The target was a DUF1801 domain-containing protein.

Target sequence: MSKFETIDEYTQALDGWKLEAARKLDQLVLEVAPEAQRVMKWKQPTYEDHGLLCYFVAFKNHINFGFFRGTEIEDPNGLLEGSGDKMRHVKIKSTDDINDALKQLIAFALELNRNNNS

Starting nanobody, numbered sequentially along the chain: QVQLVESGGGLVQAGGSLRLSCGASGTDLSNYYLGWYRQASGKQRELVASIFTSGVIVYADSVKGRFTISRDNAKNTVYLQMNSLKPEDTAVYYCKAQRPSRRIRPAYWGQGTQVTVSS

Modelled complex:
């Protein structure tokens, strides 16, 4: 039914820089949120820690790394894009976009979940 | 009114250590996200370390293993212990405090303290 059952299966189907980037994104999320559940939801890699945290989805020329509560997190570097009521994403165009600024956004998202649901 | 004041900067030789302090007046830091940022001449201000109310701590990759952020709520102070300093750590260091909120709230920043690491 689903094309991929695990984040690892999804990631392994990517190639080139996107495979490297997906592995780096997974590592970065777990560095910040080591207790996060890694699940496939909506056919995309999804991370949960005290609620829905973040996700990524690969496209032809980029990866969107998204935050379910993106409108509530501080964005000091102006990385967040999108127009929805709650969700925002960062457009990843190379592994260089996976950096300390992105790490900080993940940490802000985790803080929201853990303080709001404690 | 809330004020943050950094101290502990100075000139140090490479390999040396410094401890930065940031004291607060006008508020109780215990419920704040706290962080240290730095800005080298001609560069953007960048994250060094953050400590969250949930207990999450984040370090920039360039300082991980050498720097330690901590807070002492009884003294209303956040610290940055900087070990194994390198010339590339030379910058003005700023502390930041922000309350976690469903709405984004303004951050408070200190005035900055200069750290200069000579070779």
């Amino acid at each position: 039914m689903s094309k991929f059952e695990t984040i690892d299966e999804y990631t392994q189907a990517l190639d080139g820089w996107k495979l490297e980037a997906a592995r780096k994104l997974d590592q970065l999320v777990l560095e910040v949120a080591p207790e996060a559940q890694r699940v496939m939801k909506w056919k995309q890699p999804t991370y949960e820690d005290h609620g829905l945290l973040c996700y990524f989805v690969a496209f032809k020329n980029h990866i969107n790394f998204g935050f379910f509560r993106g409108t509530e997190i501080e964005d000091p570097n102006g990385l967040l894009e999108g127009s929805g009521d709650k969700m925002r994403h960062v457009k990843i165009k190379s592994t260089d976009d996976i950096n300390d600024a992105l790490k900080q956004l993940i940490a802000f998202a985790l803080e929201l979940n853990r303080n709001n649901n404690s | 009114q809330v004020q943050l004041v950094e101290s502990g900067g100075g000139l140090v030789q490479a390999g040396g250590s410094l401890r930065l302090s940031c004291g607060a007046s006008g508020t109780d830091l215990s419920n704040y996200y706290l962080g240290w940022y730095r800005q080298a001449s001609g560069k953007q201000r960048e994250l060094v370390a953050s400590i969250f109310t949930s207990g999450v701590i984040v370090y920039a990759d360039s300082v991980k293993g050498r720097f330690t952020i901590s807070r002492d709520n009884a003294k209303n102070t956040v610290y940055l212990q900087m070990n194994s300093l390198k010339p590339e750590d030379t910058a003005v260091y700023y502390c930041k405090a922000q309350r976690p909120s469903r709405r984004i709230r303004p951050a408070y920043w200190g005035q900055g303290t200069q750290v200069t690491v000579s070779s």

Every structure and outcome here was computed, and none was measured.

## Step 1: Ser54

The CDR2 change p.Ser54Asp is expected to hurt badly. Binder Ser54 had only grazed target Glu111 and Arg114, yet with aspartate there the nanobody could not be placed reliably. Repulsion between the new carboxylate and target Glu111 was a plausible cause. The starting sequence remained the working design.

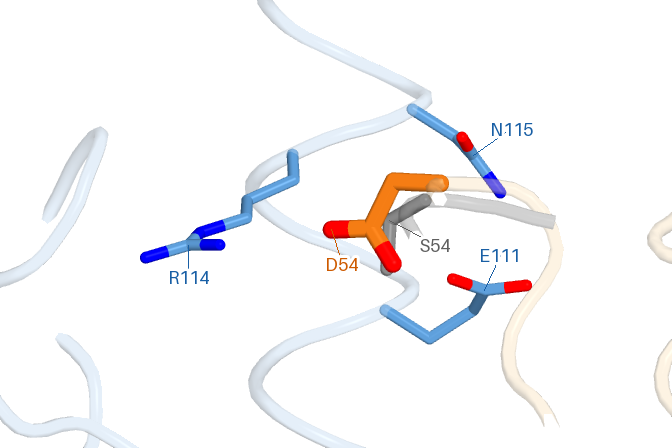
The p.Ser54Asp variant laid onto the earlier pose, with the old side chain in gray, the new one in orange, and target Glu111, Arg114 and Asn115 in blue. In every panel, a dashed line is a polar contact in that particular model; the discussion ignores those that don't recur across predictions.

## Step 2: Val58

In CDR2, p.Val58Thr is expected to help greatly. Valine had rested against target Lys103, whereas threonine also reached Asp100 and Gln104. Binder Val56 gained contact with target Val32, and the backbone of binder Tyr59 formed a hydrogen bond to target Asp100. Swapping a methyl for a hydroxyl preserved the small, branched shape and probably suited this polar stretch of helix better. The change entered the working design.

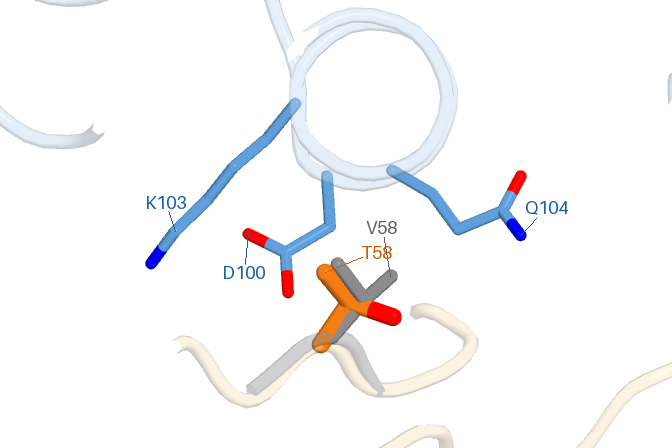
The p.Val58Thr change beside target Asp100, Lys103 and Gln104, with the old binder laid onto the new pose.

## Step 3: Val56

This step made p.Val56Met in CDR2, which is expected to hurt substantially. Valine had touched target Val32 and Ala107; methionine kept only Val32, and the nanobody shifted. New contacts formed, including binder Tyr37 with target Glu74, but binder Phe52, Ser54 and Thr58 lost interactions with target Gln104, Glu111 and Asp100, respectively. The longer side chain may have displaced CDR2, and Val56 stayed.

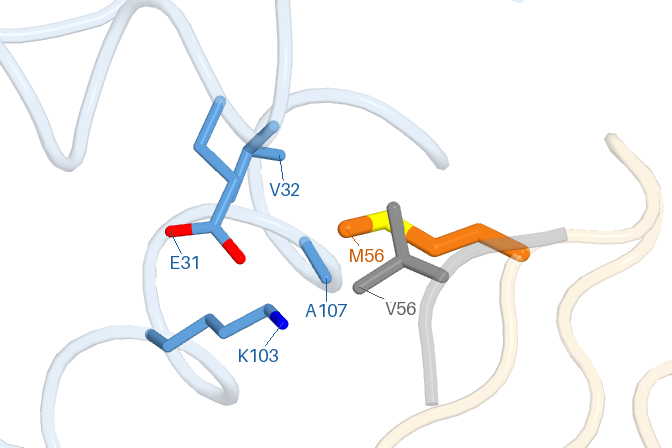
The p.Val56Met change with target Glu31, Val32, Lys103 and Ala107.

## Step 4: Tyr33, Phe52 and Tyr59

Together, p.Tyr33Phe in CDR1 and p.Phe52Leu and p.Tyr59Phe in CDR2 are expected to hurt severely. Binder Tyr33 had lain against target Phe108, binder Phe52 had spanned target Gln104, Ala107, Phe108 and Glu111, and the binder's Tyr59 backbone had bonded to target Asp100. The variant had no dependable binding position. Losing the broad Phe52 ring was a likely contributor, although no change was tested alone. All were discarded.

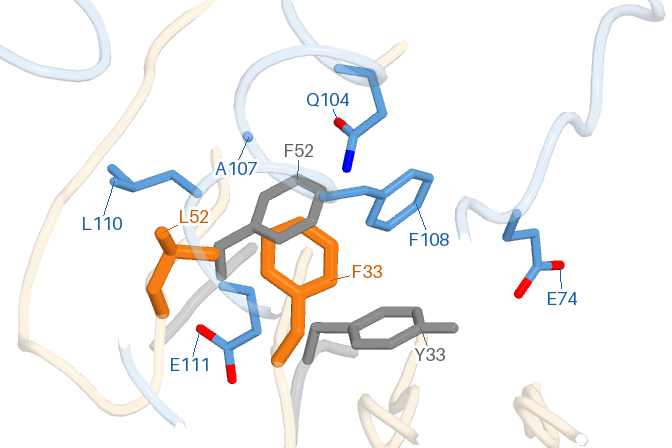
The p.Phe52Leu and p.Tyr33Phe changes with target Glu74, Gln104, Ala107, Phe108, Leu110 and Glu111.

## Step 5: Pro100

The CDR3 change p.Pro100Phe is expected to help. Phenylalanine kept proline's contacts with target Phe108, Glu111 and Leu112 and extended to Asn115, so it probably covered this partly hydrophobic helix face more fully.

Binder Arg105 also gained a salt bridge to target Glu72 and contact with Leu112, while replacing binder Arg102 as the positive charge close to target Arg69. The working design took on Phe100.

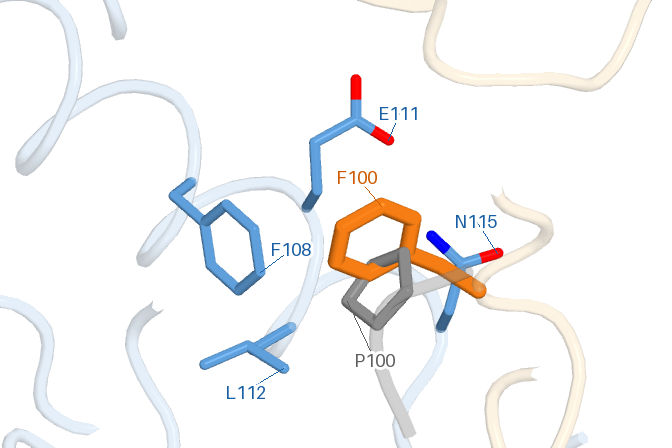
The p.Pro100Phe change with target Phe108, Glu111, Leu112 and Asn115.

## Step 6: Phe52

Putting lysine into CDR2 with p.Phe52Lys is expected to hurt heavily. The ring had covered target Gln104, Ala107, Phe108 and Glu111, and without it no convincing complex emerged. Although lysine could in principle pair with Glu111, a flexible, charged side chain was probably a poor match for the nonpolar surface of Ala107 and Phe108. Binder Phe52 was retained.

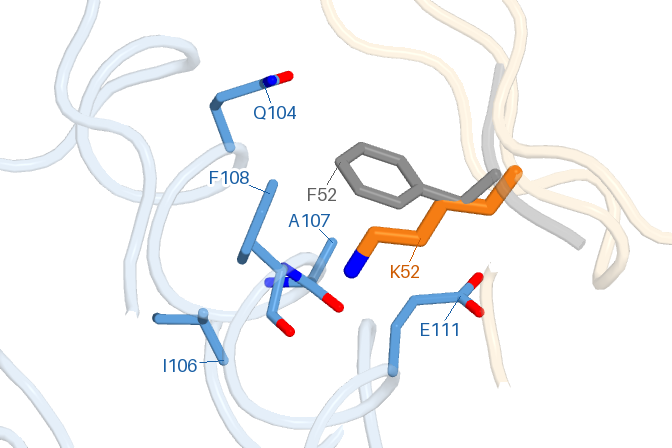
The p.Phe52Lys variant laid onto the earlier pose, with target Gln104, Ile106, Ala107, Phe108 and Glu111.

## Step 7: Tyr32

Little difference is expected from p.Tyr32Phe in CDR1. Neither ring made a consistent contact with the target, so the removed hydroxyl apparently had no role at the interface. The working design kept tyrosine.

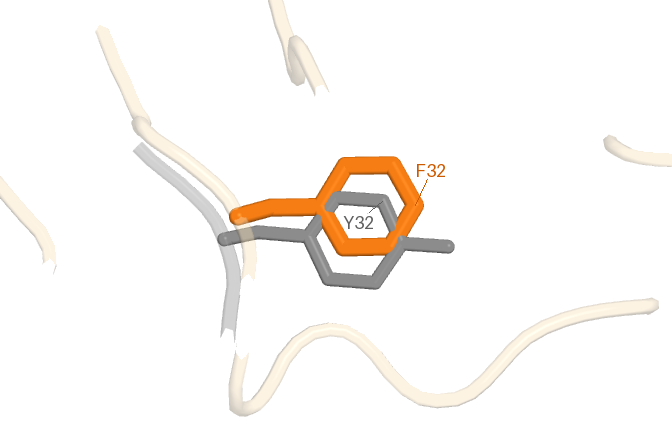
The p.Tyr32Phe change, with no target residue near enough to draw.

## Step 8: Ile57

The CDR2 change p.Ile57Thr is expected to be neutral. Both residues hydrogen-bonded to target Lys103 through their backbone, which probably explained why the side chain mattered little. Binder Lys64 gained contact with target Asp100, while binder Val56 lost contact with target Lys103. The change was not carried forward.

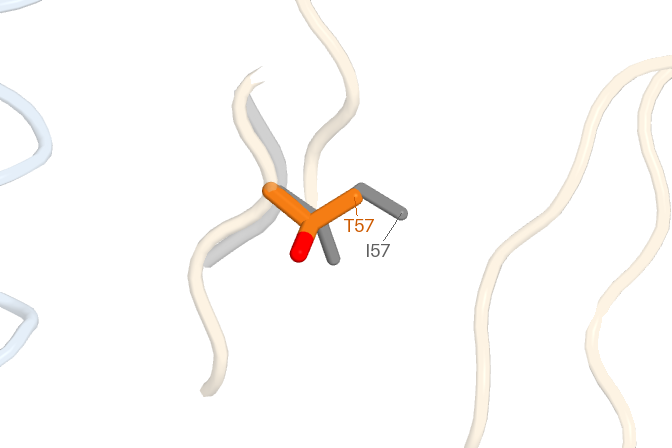
The p.Ile57Thr change, with no target residue within drawing range.

## Step 9: Ser30, Tyr33 and Ser54

The combination of p.Ser30Arg and p.Tyr33Leu in CDR1 with p.Ser54Asn in CDR2 is expected to help. Binder position 30 had no lasting target contact before or after. Binder Tyr33 had by now only skimmed target Gln104, whereas leucine settled against target Phe108. Binder position 54 gave up its backbone hydrogen bond to target Glu111 and, as asparagine, lightly brushed Val32, Leu110 and Glu111. Binder Gln98 and Lys64 gained contacts with target Phe108 and Asp100, respectively.

Closer packing around Phe108 could have explained the gain, but no single change could be credited. The tolerance of asparagine did suggest that charge, more than size, had been aspartate's problem in step 1. All three changes joined the working design.

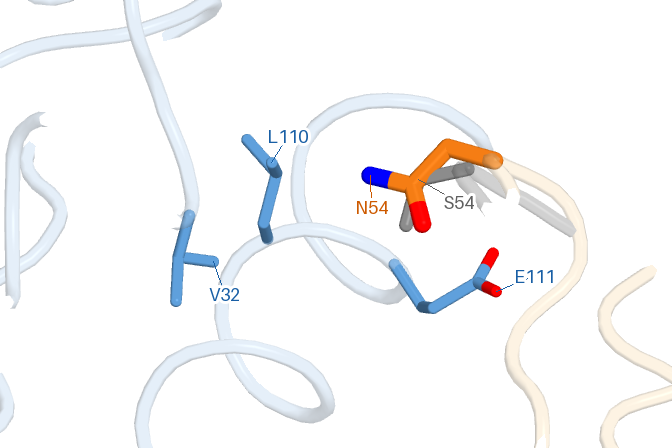
The p.Ser54Asn change with target Val32, Leu110 and Glu111.

## Step 10: Ser50

At the start of CDR2, p.Ser50Ile is expected to hurt a great deal. Serine had hydrogen-bonded to target Gln104, which isoleucine could only lean against. Binder Thr58 lost its own hydrogen bond to Gln104 and its contact with target Asp100, and binder framework residue Leu47 also parted from Gln104. The added bulk seemed to disrupt a closely fitted polar cluster, and Ser50 stayed.

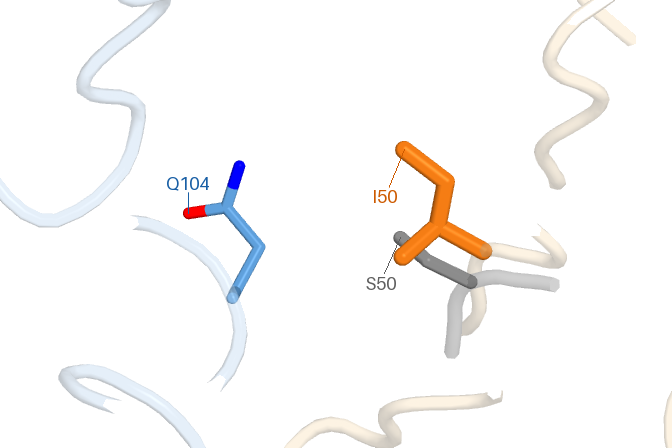
The p.Ser50Ile change beside target Gln104.

## Step 11: Thr53

The change p.Thr53Tyr, in CDR2, is expected to hurt sharply. Threonine had nestled against target Glu111 and hydrogen-bonded to it through both backbone and side chain. With tyrosine, the nanobody's placement became uncertain. Its hydroxyl, at the far end of a large ring, presumably could not reproduce that short-range arrangement. The change was dropped.

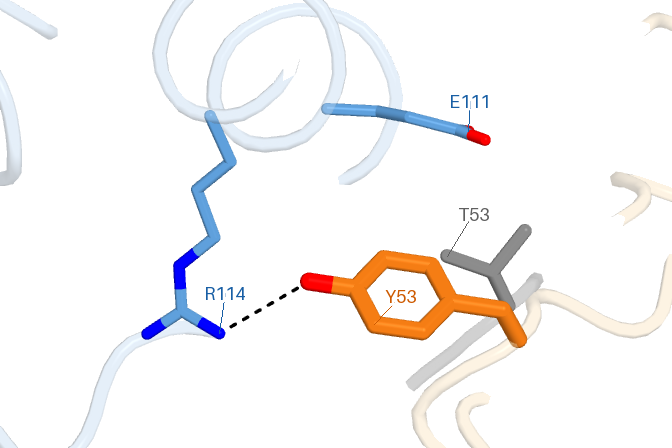
The p.Thr53Tyr change with target Glu111 and Arg114.

## Step 12: Thr58, Tyr59 and Arg103

Made together, p.Thr58Tyr and p.Tyr59Asn in CDR2 and p.Arg103Lys in CDR3 are expected to hurt greatly. Binder Tyr58 hydrogen-bonded to target Asn77 and touched Asp100, Ala101 and Gln104, but lacked threonine's bond to Gln104 and its contact with target Lys103. Binder Asn59 only grazed target Asp100, losing the backbone bond, and binder position 103 had no stable contact in either form.

Binder Leu47 and Ser50 also lost their interactions with target Gln104, and binder Lys64 no longer packed against target Asp100. Crowding by Tyr58 was one possible explanation, though its effect was not isolated. None of these changes was kept.

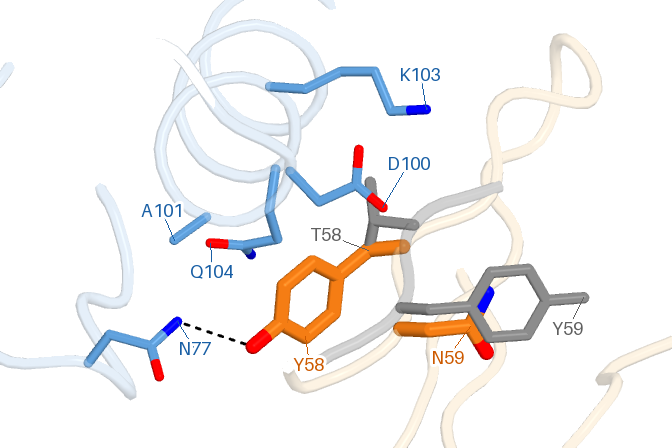
The p.Thr58Tyr and p.Tyr59Asn changes with target Asn77, Asp100, Ala101, Lys103 and Gln104.

## Step 13: Arg105

In CDR3, p.Arg105Tyr is expected neither to help nor to hurt. Tyrosine preserved the contact with target Leu112, exchanged the salt bridge to target Glu72 for a hydrogen bond, and removed a positive charge near target Arg69. The lost attraction and the relieved repulsion may have cancelled out. Arg105 remained in the working design.

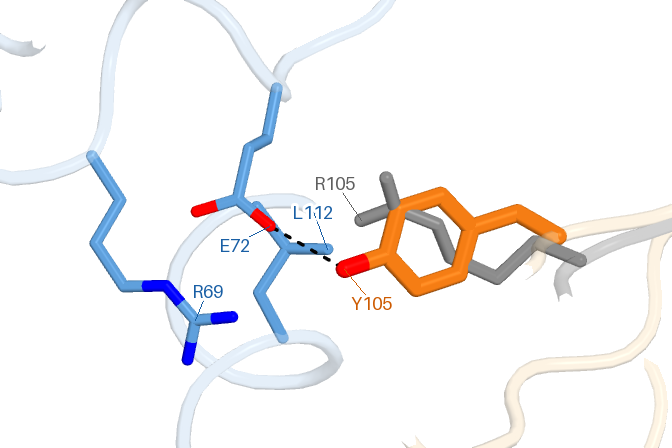
The p.Arg105Tyr change with target Arg69, Glu72 and Leu112.

## Step 14: Ser50, Phe100 and Arg105

This step combined p.Ser50Gln in CDR2 with p.Phe100Ile and p.Arg105Tyr in CDR3, a set that is expected to hurt. Binder Gln50 still hydrogen-bonded to target Gln104, but binder Thr58 lost its bond to that residue and its contact with target Asp100, and binder Phe52 slipped off Gln104. Binder Ile100 kept target Phe108, Glu111 and Leu112 but fell short of Asn115. Binder Tyr105 touched only target Leu112, while binder Arg102 gained contact with target Asn116.

Since p.Arg105Tyr alone had been neutral, the longer residue at 50 or the smaller one at 100 was the likelier cause. The working design was unchanged.

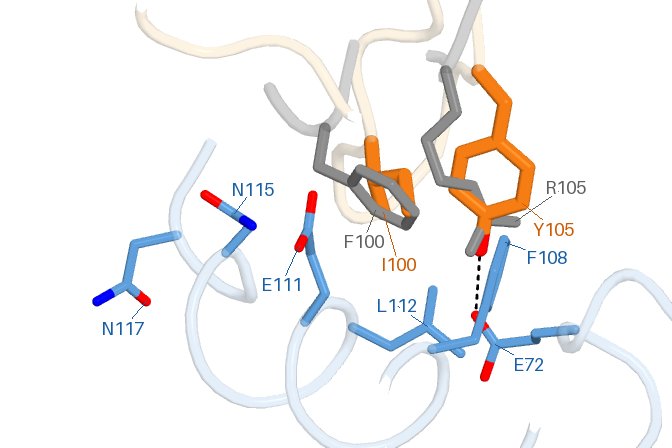
The p.Phe100Ile and p.Arg105Tyr changes with target Glu72, Phe108, Glu111, Leu112, Asn115 and Asn117.

## Step 15: Ile57

No appreciable effect is expected from p.Ile57Leu in CDR2. The backbone hydrogen bond to target Lys103 persisted, apparently indifferent to where the side chain branched. Isoleucine was retained.

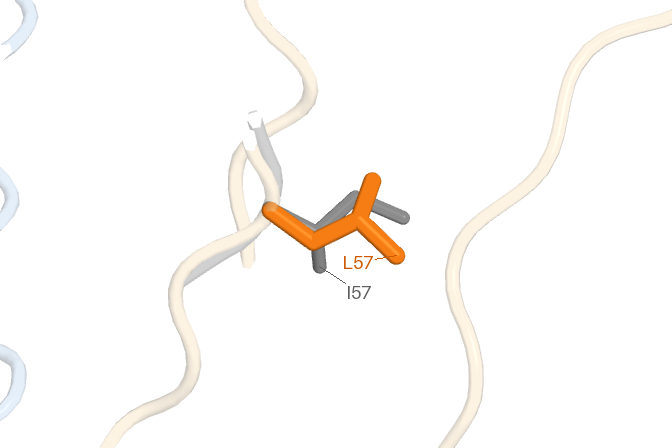
The p.Ile57Leu change, with no target residue close enough to show.

## Step 16: Ile57

Repeated on the updated working design, p.Ile57Thr is expected to make little difference. The backbone bond to target Lys103 again held. Binder Arg105 gained a hydrogen bond to the backbone of target Glu72 and no longer sat near target Arg69. These shifts looked favorable, and the contacts did not explain why no gain followed. The change was left out.

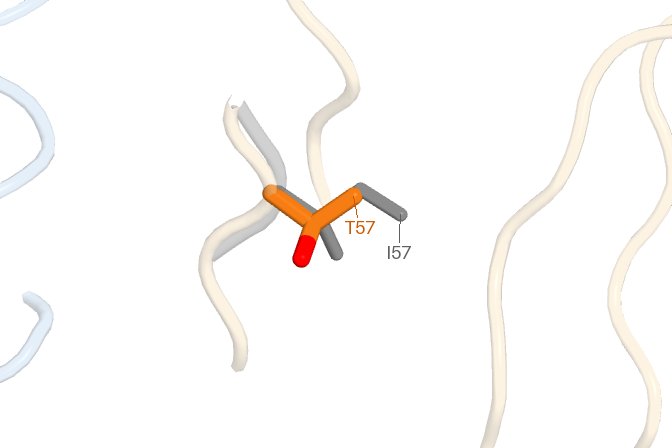
The p.Ile57Thr change, with no target residue near enough to appear.

## The resulting design

The best design was the one from step 9. It carried p.Ser30Arg, p.Tyr33Leu, p.Ser54Asn, p.Val58Thr and p.Pro100Phe, which together are expected to help greatly relative to the start, and its interface was predicted with confidence.

Final sequence: QVQLVESGGGLVQAGGSLRLSCGASGTDLRNYLLGWYRQASGKQRELVASIFTNGVITYADSVKGRFTISRDNAKNTVYLQMNSLKPEDTAVYYCKAQRFSRRIRPAYWGQGTQVTVSS

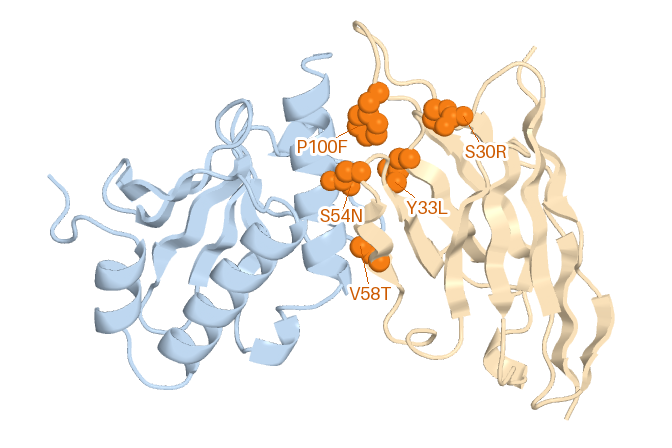
The whole final complex, with the target in pale blue, the binder in pale orange and the side chains that differ from the start as orange spheres.

## What this target wants from a binder

The predictions favored hydrophobic cover over target Ala107, Phe108 and Leu112, supplied by aromatic rings at binder positions 52 and 100. Binder Leu33 added to that cover, though it was only tested with other changes. On either side, they favored small hydroxyl-bearing residues: binder Ser50 and Thr58 at target Gln104, and binder Thr53 at target Glu111. Binder positions 57 and 59 contributed backbone hydrogen bonds, and binder Lys64, Lys96 and Arg105 paired with target Asp100, Glu74 and Glu72, respectively.

Binder positions 32, 57 and 105 tolerated the single changes tried. The predictions argued against a negative charge at 54, lysine in place of the ring at 52, and larger side chains at 50, 53, 56 and probably 58, where CDR2 already appeared to fit the target closely.